# Fitting an antibody to a Sushi domain

The Sushi domain of rat zona pellucida sperm-binding protein 3 receptor poses a problem of mixed chemistry. Lysines, arginines and acidic residues lie among hydrophobic side chains, on both strands and loops. A binder has to cover the oily parts without stranding the charges away from water or a partner.

Target: NGCIDIPDISYASWDGNRFPLENTAVFEIGTKLKYRCKPGYRANVHDVQIVTCQENLTWSSPSGCER

Starting antibody Fv: VH: EVQLVESGGGLVQPGGSLRLSCAASGFTLKNYNMNWVRQAPGKGLEWVGEIGMKVFGSTTHYAESVKGRFTISRDDSKNSLYLQMNSLKTEDTAVYYCARLGTSNGSVYDENWNEDPWGQGTTVTVSS VL: DIVMTQTPLSLSVTPGQPASISCKSSQSLLDENGRNYLNWVLQKPGQSPQRLIYEASIRDSGVPDRFSGSGSGTDFTLKISRVEAEDVGVYYCMQDGGLITFGQGTKLEIK

Computed backbone of the complex, before any changes:
């Protein structure tokens, strides 16, 4: 009962090396994950770099990263 | 407010056992890597071990000096972290801190905090 | 384990003067995204440790701007532009790129 796996966000990284991408994980509804744009990319204007596990068991849509 | 409060320290003889507790408030322990760090009298900080996030299996790692003798665990219902110390030696004498370390190094976002909080410490003395 | 080496191990500084502490790691702390997993931690007399700087150069909230961190890879520096009496304590570099390790500590005193 939750969001399965970390969302894939183009040109973004998750904070740190303690967030293993190979493991299957189930996140509770309401969980917020913060991403950063990779070097050479920036967040869109007024972007909050967070995705939230929604009640419909999907991650909220990120504004993302652009060159 | 994020807080960590250690307890359970005391005087114990070599070869004995002691269990330390760390109560957390203001955040959910199972969502973070949690650490025990100790400081012998007059000495520097020494990492003891960690327990990882529940979502990734609560994997533990230990410093070589305590491996096989110390066990880290977490009780999610009490939002509490524990350090079981067995076969204690005089060199285990120290102040023991629980700490949330490496929060800027990932990953679950608490809207108020990007911190590495430390508790106040609890003293363990191993002496005949 | 990643070995962290601090120099000097002790500093005695006249108030108002600068101080500089070096930290070297046995392995690079720089990741593929340009982040350095290097932290500076201060333990004031009789207190628990507290983080001052993370990712080599970013000050925590409430840390005065006289503290600055720099460096990348294996060589890092903490500078205090004007030392004040409240800055006394032991400064540790700490890496969190792998299993956490600390430098030996640098004791800062006022003379």
């Amino acid at each position: 009962n939750g969001c399965i796996d970390i969302p894939d966000i183009s040109y973004a990284s998750w904070d740190g090396n303690r967030f293993p991408l190979e493991n299957t994980a189930v996140f509770e509804i309401g969980t917020k994950l913060k991403y950063r744009c990779k070097p050479g990319y920036r967040a869109n204007v007024h972007d909050v770099q967070i995705v939230t596990c929604q009640e419909n068991l999907t991650w909220s849509s990120p504004s993302g990263c652009e060159r | 407010e994020v807080q960590l409060v250690e307890s359970g320290g005391g005087l114990v003889q070599p070869g004995g056992s002691l269990r330390l507790s760390c109560a957390a408030s203001g955040f959910t322990l199972k969502n973070y890597n949690m650490n025990w760090v100790r400081q012998a009298p007059g000495k520097g900080l020494e990492w003891v071990g960690e327990i990882g996030m529940k979502v990734f299996g609560s994997t533990t790692h230990y410093a070589e000096s305590v491996k096989g003798r110390f066990t880290i665990s977490r009780d999610d219902s009490k939002n509490s972290l524990y350090l079981q110390m067995n076969s204690l030696k005089t060199e285990d004498t120290a102040v023991y801190y629980c700490a949330r370390l490496g929060t800027s190094n990932g990953s679950v976002y608490d809207e108020n905090w990007n911190e590495d909080p430390w508790g106040q410490g609890t003293t363990v003395t191993v002496s005949s | 384990d990643i070995v962290m080496t601090q120099t000097p191990l002790s500093l005695s500084v006249t108030p108002g003067q600068p101080a500089s502490i070096s930290c070297k790691s046995s392995q690079s702390l720089l990741d593929e995204n340009g982040r350095n997993y290097l932290n500076w931690v201060l333990q004031k007399p009789g207190q628990s440790p507290q983080r001052l700087i993370y990712e080599a150069s970013i000050r925590d909230s409430g840390v005065p701007d006289r503290f600055s961190g720099s460096g990348s890879g294996t060589d890092f520096t903490l500078k205090i532009s004007r030392v004040e009496a409240e800055d006394v304590g032991v400064y540790y570099c700490m890496q969190d790129g792998g299993l956490i390790t600390f430098g030996q500590g640098t004791k800062l005193e006022i003379k």

Antibody residues carry H: or L: for the heavy or light chain, and target residues have no prefix. Numbering is sequential along each chain. All structures and binding effects here come from computer prediction, not laboratory measurement. Each design is built on, and compared with, the best so far, called the reference.

## CDR-H3, CDR-L1 and the strands

Design 1 combines H:S107L and L:R35V. H:Ser107 rests against Phe19, while L:Arg35 forms a salt bridge with Asp15 but lies near the like charge of Arg36. Predicted binding under the pair is improved, and this becomes the reference. The pose shifts: H:Leu107 nestles among Ile6, Trp14, Phe27 and Leu33 and pairs its backbone with that of Lys34, while L:Val35 lies against Arg36. Hydrophobic burial and relief of repulsion may both contribute.

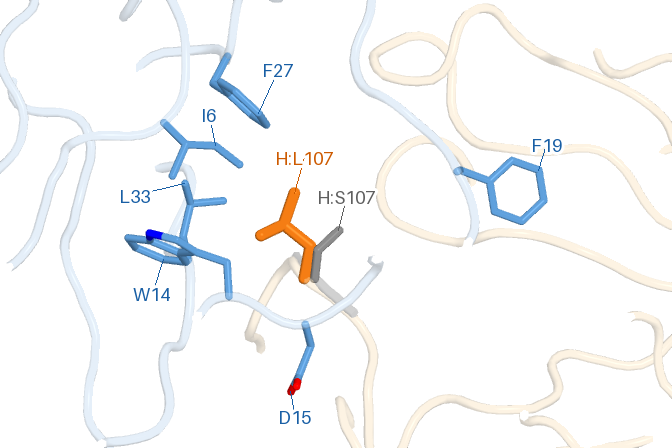
H:S107L near Trp14, Phe19, Phe27 and Leu33, with the old side chain gray, the new one orange and target residues blue. Only one of the repeated predictions is pictured each time, with dashes for its possible hydrogen bonds; some don't hold up in repeat predictions, and the text doesn't count them.

Design 2 makes H:V108I, where valine touches Thr31. Against the target, this variant shows a computed gain in affinity and is carried forward. Isoleucine keeps Thr31 and reaches Phe27, so its extra carbon probably covers more hydrophobic surface.

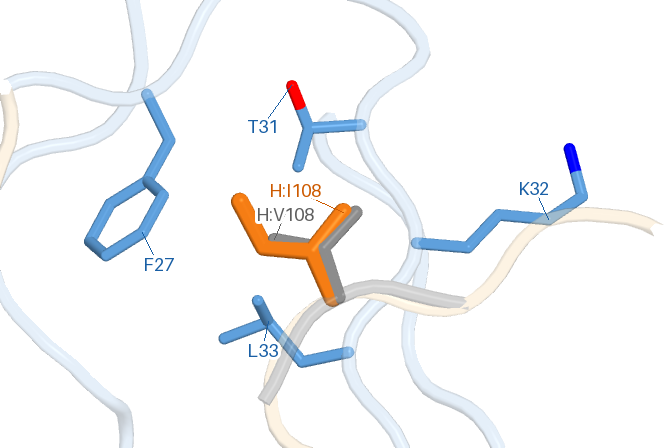
H:V108I beside Phe27 and Thr31.

Design 3 tries H:Y109D. The tyrosine pairs its backbone with that of Lys32 and lies across Lys32, Lys34, Val48 and Ile50. Introduce aspartate and what you get is a steep decline in predicted binding. The complex has no reliable pose. An acid near lysines looks attractive, but their hydrocarbon stems may be what matters here.

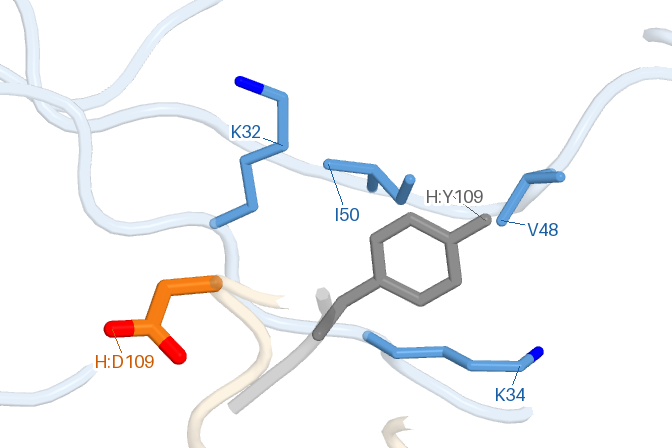
H:Y109D overlaid on the reference pose, with Lys32, Lys34, Val48 and Ile50.

Design 4, H:I108D, replaces the isoleucine that meets Phe27 and Thr31. Modelled binding is severely impaired, and the antibody cannot be placed with confidence. A carboxylate would probably lose water here with little compensation.

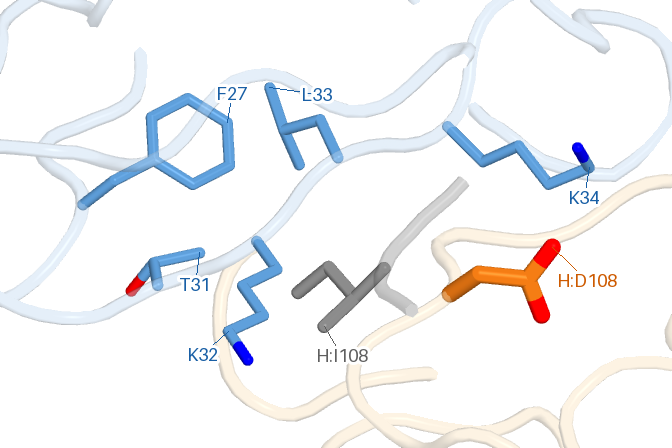
H:I108D near Phe27, Thr31 and Leu33.

## CDR-H2 at Phe19

Design 5 makes H:G52R, at a glycine that only grazes Phe19. The variant gains predicted affinity and becomes the reference. Arginine lies against Phe19, H:Lys54 gains a salt bridge to Glu22, and L:Tyr37 meets Arg18, although H:Glu50 loses its bridge to Arg18. Arginine's flat, charged tip suits aromatic rings, but the surrounding rearrangement could matter as much.

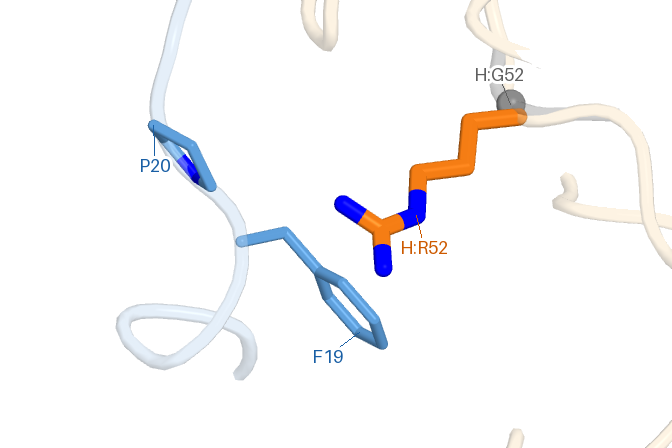
H:G52R beside Phe19 and Pro20.

## CDR-H3 and CDR-L3

Design 6, H:Y109F, removes the hydroxyl from the ring spanning Lys32, Lys34, Val48 and Ile50. What you get is a large decline in computed binding. Phenylalanine keeps most contacts but misses Val48, and the salt bridge from L:Asp96 to Arg18 disappears. The hydroxyl may help seat the ring, though the contacts hardly explain so large an effect.

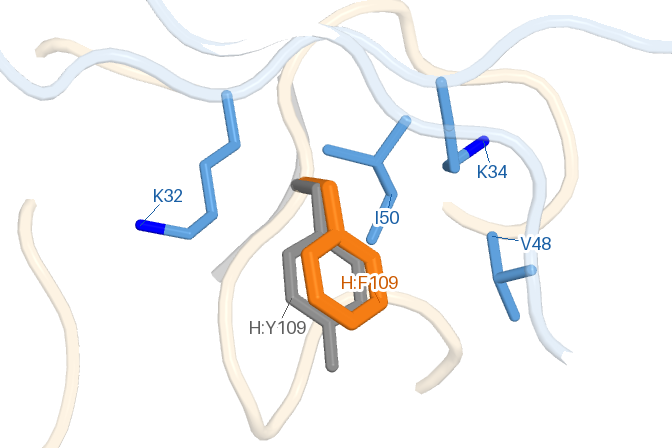
H:Y109F with Lys32, Lys34, Val48 and Ile50.

Design 7 pairs H:Y109L, at that same tyrosine, with L:G97L, at a glycine skimming Arg18. Predicted binding is impaired. H:Leu109 retains Lys32 and Ile50 but gives up Lys34 and Val48, while L:Leu97 gains a backbone hydrogen bond to Arg18. Reduced coverage of the strand is a plausible cause, but either mutation could contribute.

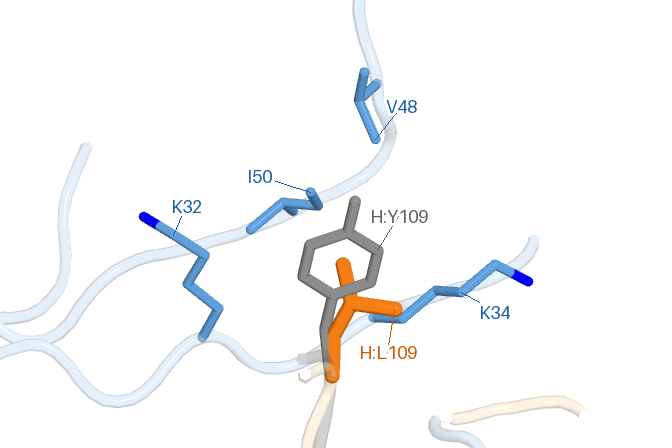
H:Y109L with Lys32, Lys34, Val48 and Ile50.

Design 8 combines H:G106S and L:G97S. The first glycine makes a backbone hydrogen bond to Lys34, and the second brushes Arg18. The variant shows a modelled gain in affinity, and both serines join the reference. H:Ser106 adds a hydrogen bond to Lys34, whereas L:Ser97 stays at the fringe of Arg18. The new bond may explain the gain, although neither mutation is tested alone.

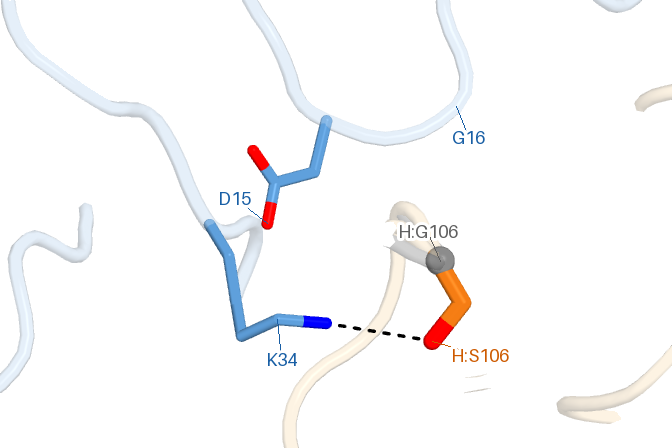
H:G106S near Asp15, Gly16 and Lys34.

Design 9 applies H:I108D to this reference, in which the isoleucine touches just Thr31. Introduce the acid and predicted binding falls sharply, again without a trustworthy pose. The position seems to favor a nonpolar side chain even without the Phe27 contact.

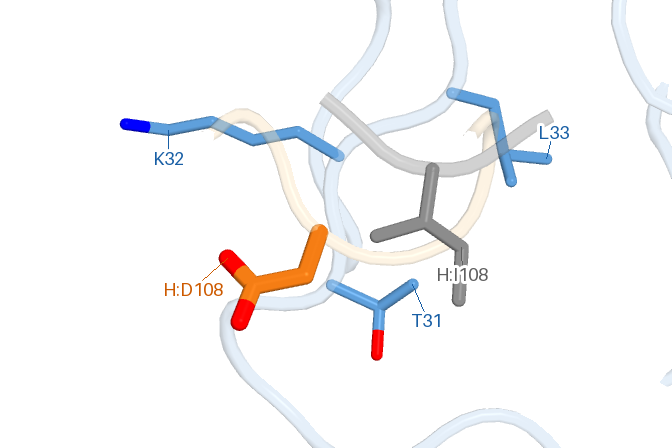
H:I108D beside Thr31, Lys32 and Leu33.

## CDR-H2 and the loop from Phe19 to Phe27

Design 10 combines H:R52W and H:V55I. The arginine contacts Phe19; the valine touches Leu21, Ala25 and Phe27 and pairs its backbone with that of Glu22. Computed binding is greatly impaired. Both replacements keep these contacts, and tryptophan adds Pro20, but H:Asn105 and H:Ser106 lose hydrogen bonds to Arg18 and Lys34, respectively. Added bulk may disturb the neighboring loop.

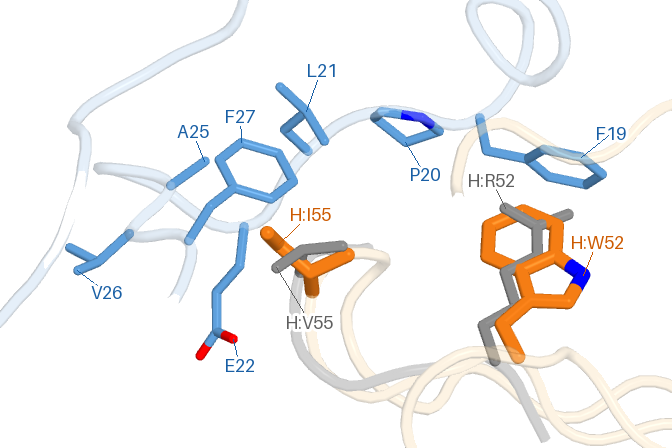
H:R52W and H:V55I along Phe19, Pro20, Leu21, Ala25 and Phe27.

Design 11, H:F56A, removes a ring that sits against Phe19 and Leu21. The variant suffers a large loss in predicted affinity. Alanine only skims the loop, probably leaving hydrophobic surface uncovered.

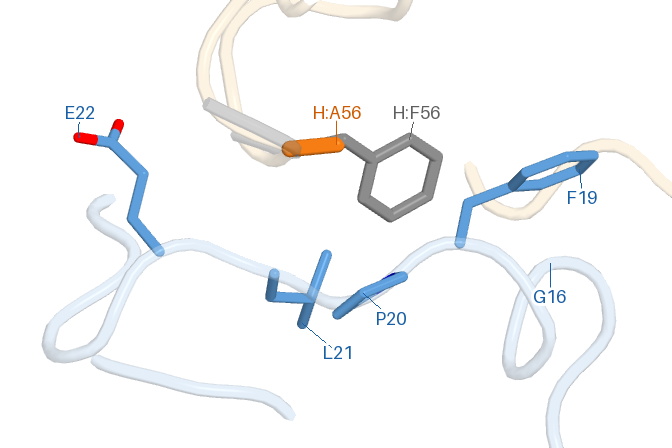
H:F56A near Phe19, Pro20, Leu21 and Glu22.

Design 12 makes H:R52T, again at the arginine on Phe19. Put threonine here and you get a steep drop in modelled binding. It still touches Phe19, but H:Asn105 loses its hold on Asp15 and Arg18. Touching the ring appears insufficient, and arginine may support the wider arrangement.

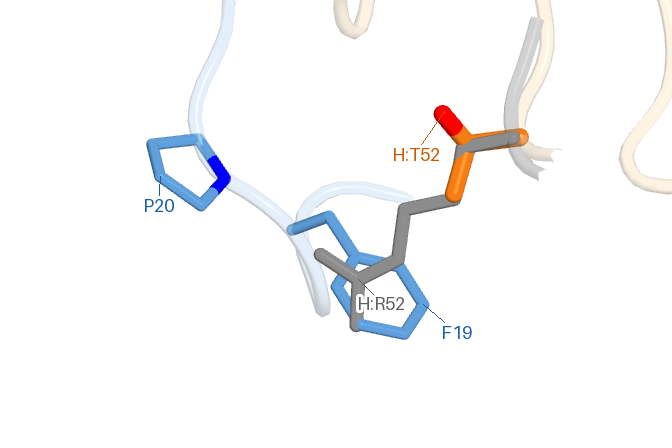
H:R52T beside Phe19 and Pro20.

## Around Lys34 and Arg36

Design 13 combines H:T103E and H:L107M. The threonine scarcely reaches Lys34, while the leucine sits among Trp14, Phe27 and Leu33. Binding is predicted to be heavily impaired. Glutamate finds no lasting partner, and methionine keeps Leu33 but loses the aromatic contacts, despite a new backbone bond to Asp15. Branched leucine may fit better, though the glutamate could share the blame.

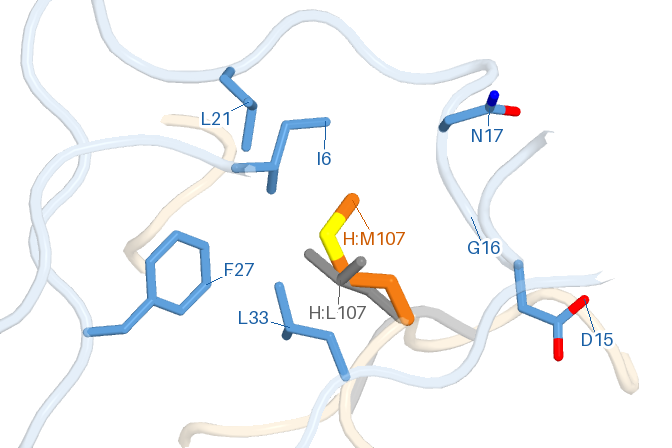
H:L107M near Ile6, Asp15, Phe27 and Leu33.

Design 14, L:V35Y, changes the valine lying against Arg36. This variant shows a large computed loss in affinity. Tyrosine also meets Arg36, but H:Asn105 loses hydrogen bonds to Gly16 and Arg18, suggesting that the bigger ring unsettles CDR-H3.

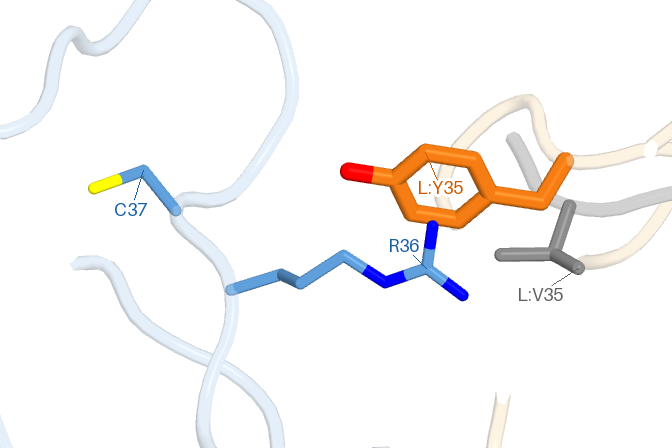
L:V35Y beside Arg36 and Cys37.

Design 15, L:E55D, shortens the CDR-L2 acid that forms a salt bridge with Arg36. Make this swap and predicted binding declines steeply. Aspartate has no stable target contact, so the charge probably needs glutamate's reach.

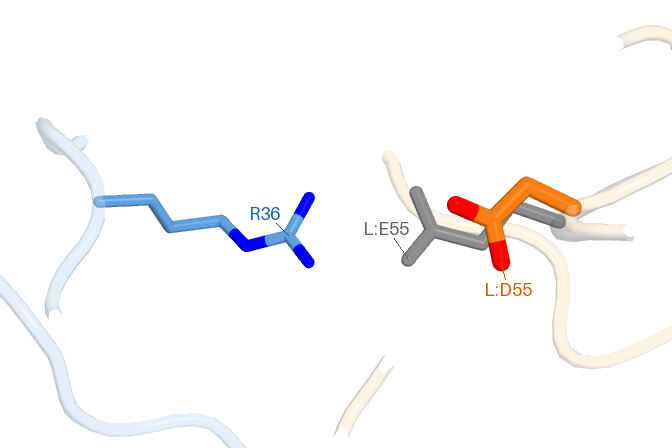
L:E55D with Arg36.

## The Leu21 patch and the flank of CDR-H3

Design 16 combines H:V55Y, at the valine touching Leu21, Ala25 and Phe27, with H:W113Q, at a tryptophan resting on Lys34. Modelled binding is impaired. Tyrosine keeps Phe27 and the backbone bond to Glu22 but loses Leu21 and Ala25. Glutamine makes no persistent contact, and H:Ser106 lets go of Lys34. Poorer packing at either site could be responsible.

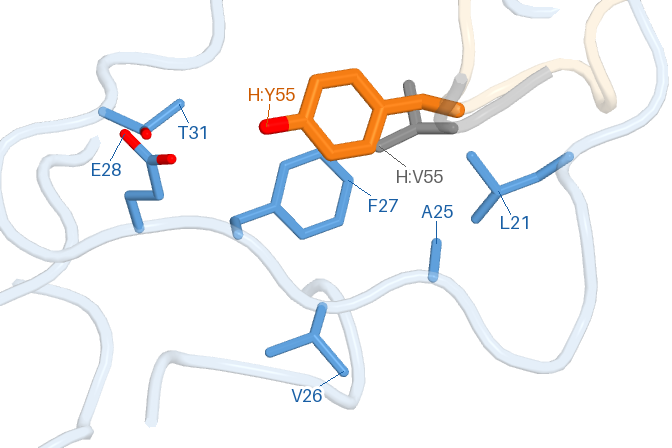
H:V55Y near Leu21, Ala25 and Phe27.

Design 17 makes H:F56I, at the ring against Phe19 and Leu21. Against the target, the variant shows a large loss in predicted affinity. Isoleucine retains only Leu21, and H:Val55 loses its contacts with Leu21 and Glu22. As with alanine, the missing ring seems to matter.

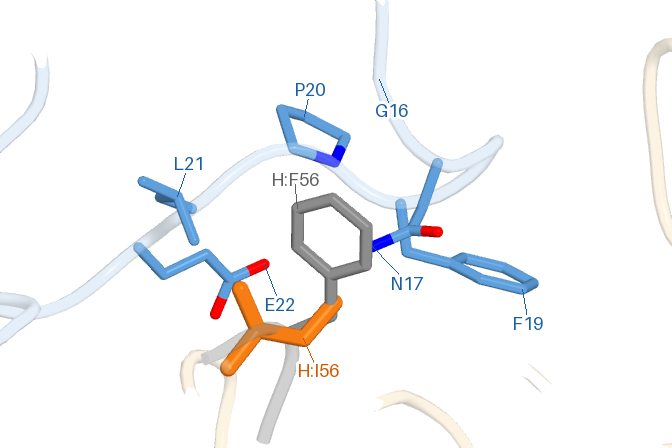
H:F56I near Phe19, Leu21 and Glu22.

## What the target asks of a binder

The best of the series is design 8, predicted to bind far better than the start, with a confidently modelled interface. It carries H:G52R, H:G106S, H:S107L, H:V108I, L:R35V and L:G97S.

Its sequence: VH: EVQLVESGGGLVQPGGSLRLSCAASGFTLKNYNMNWVRQAPGKGLEWVGEIRMKVFGSTTHYAESVKGRFTISRDDSKNSLYLQMNSLKTEDTAVYYCARLGTSNSLIYDENWNEDPWGQGTTVTVSS VL: DIVMTQTPLSLSVTPGQPASISCKSSQSLLDENGVNYLNWVLQKPGQSPQRLIYEASIRDSGVPDRFSGSGSGTDFTLKISRVEAEDVGVYYCMQDSGLITFGQGTKLEIK

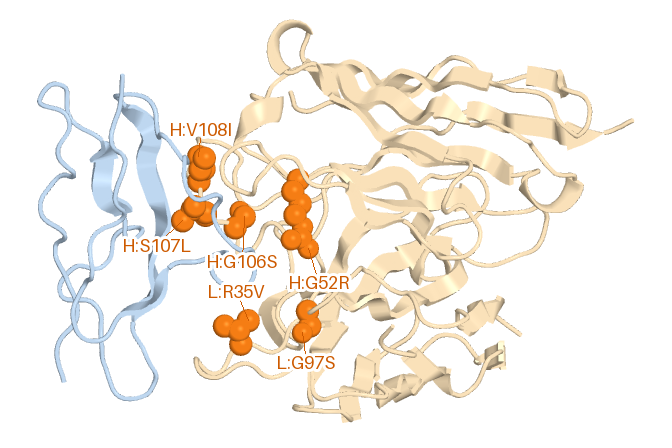
The whole complex, with the target pale blue, the antibody pale orange and side chains that differ from the start as orange spheres.

The predictions favor a CDR-H3 that pairs its backbone with Lys32 and Lys34 and covers the nearby nonpolar surface. That means leucine at H:107 against Trp14, Phe27 and Leu33, isoleucine at H:108, and tyrosine, hydroxyl included, at H:109. Small polar H:Asn105 and H:Ser106 supply hydrogen bonds alongside.

On the target's loop, they favor arginine at H:52, compact valine at H:55 and an aromatic ring at H:56. At Arg36, they favor a small nonpolar residue at L:35 and full-length glutamate at L:55. The preferences at H:55, H:106 and H:107 are less certain, since they rest on paired mutations.

The models argue against aspartate at H:108 or H:109, a bulky ring at L:35, and assuming that a conservative swap is safe. Basic as these strands are, an acid appears useful only where it can reach a partner without displacing hydrophobic packing.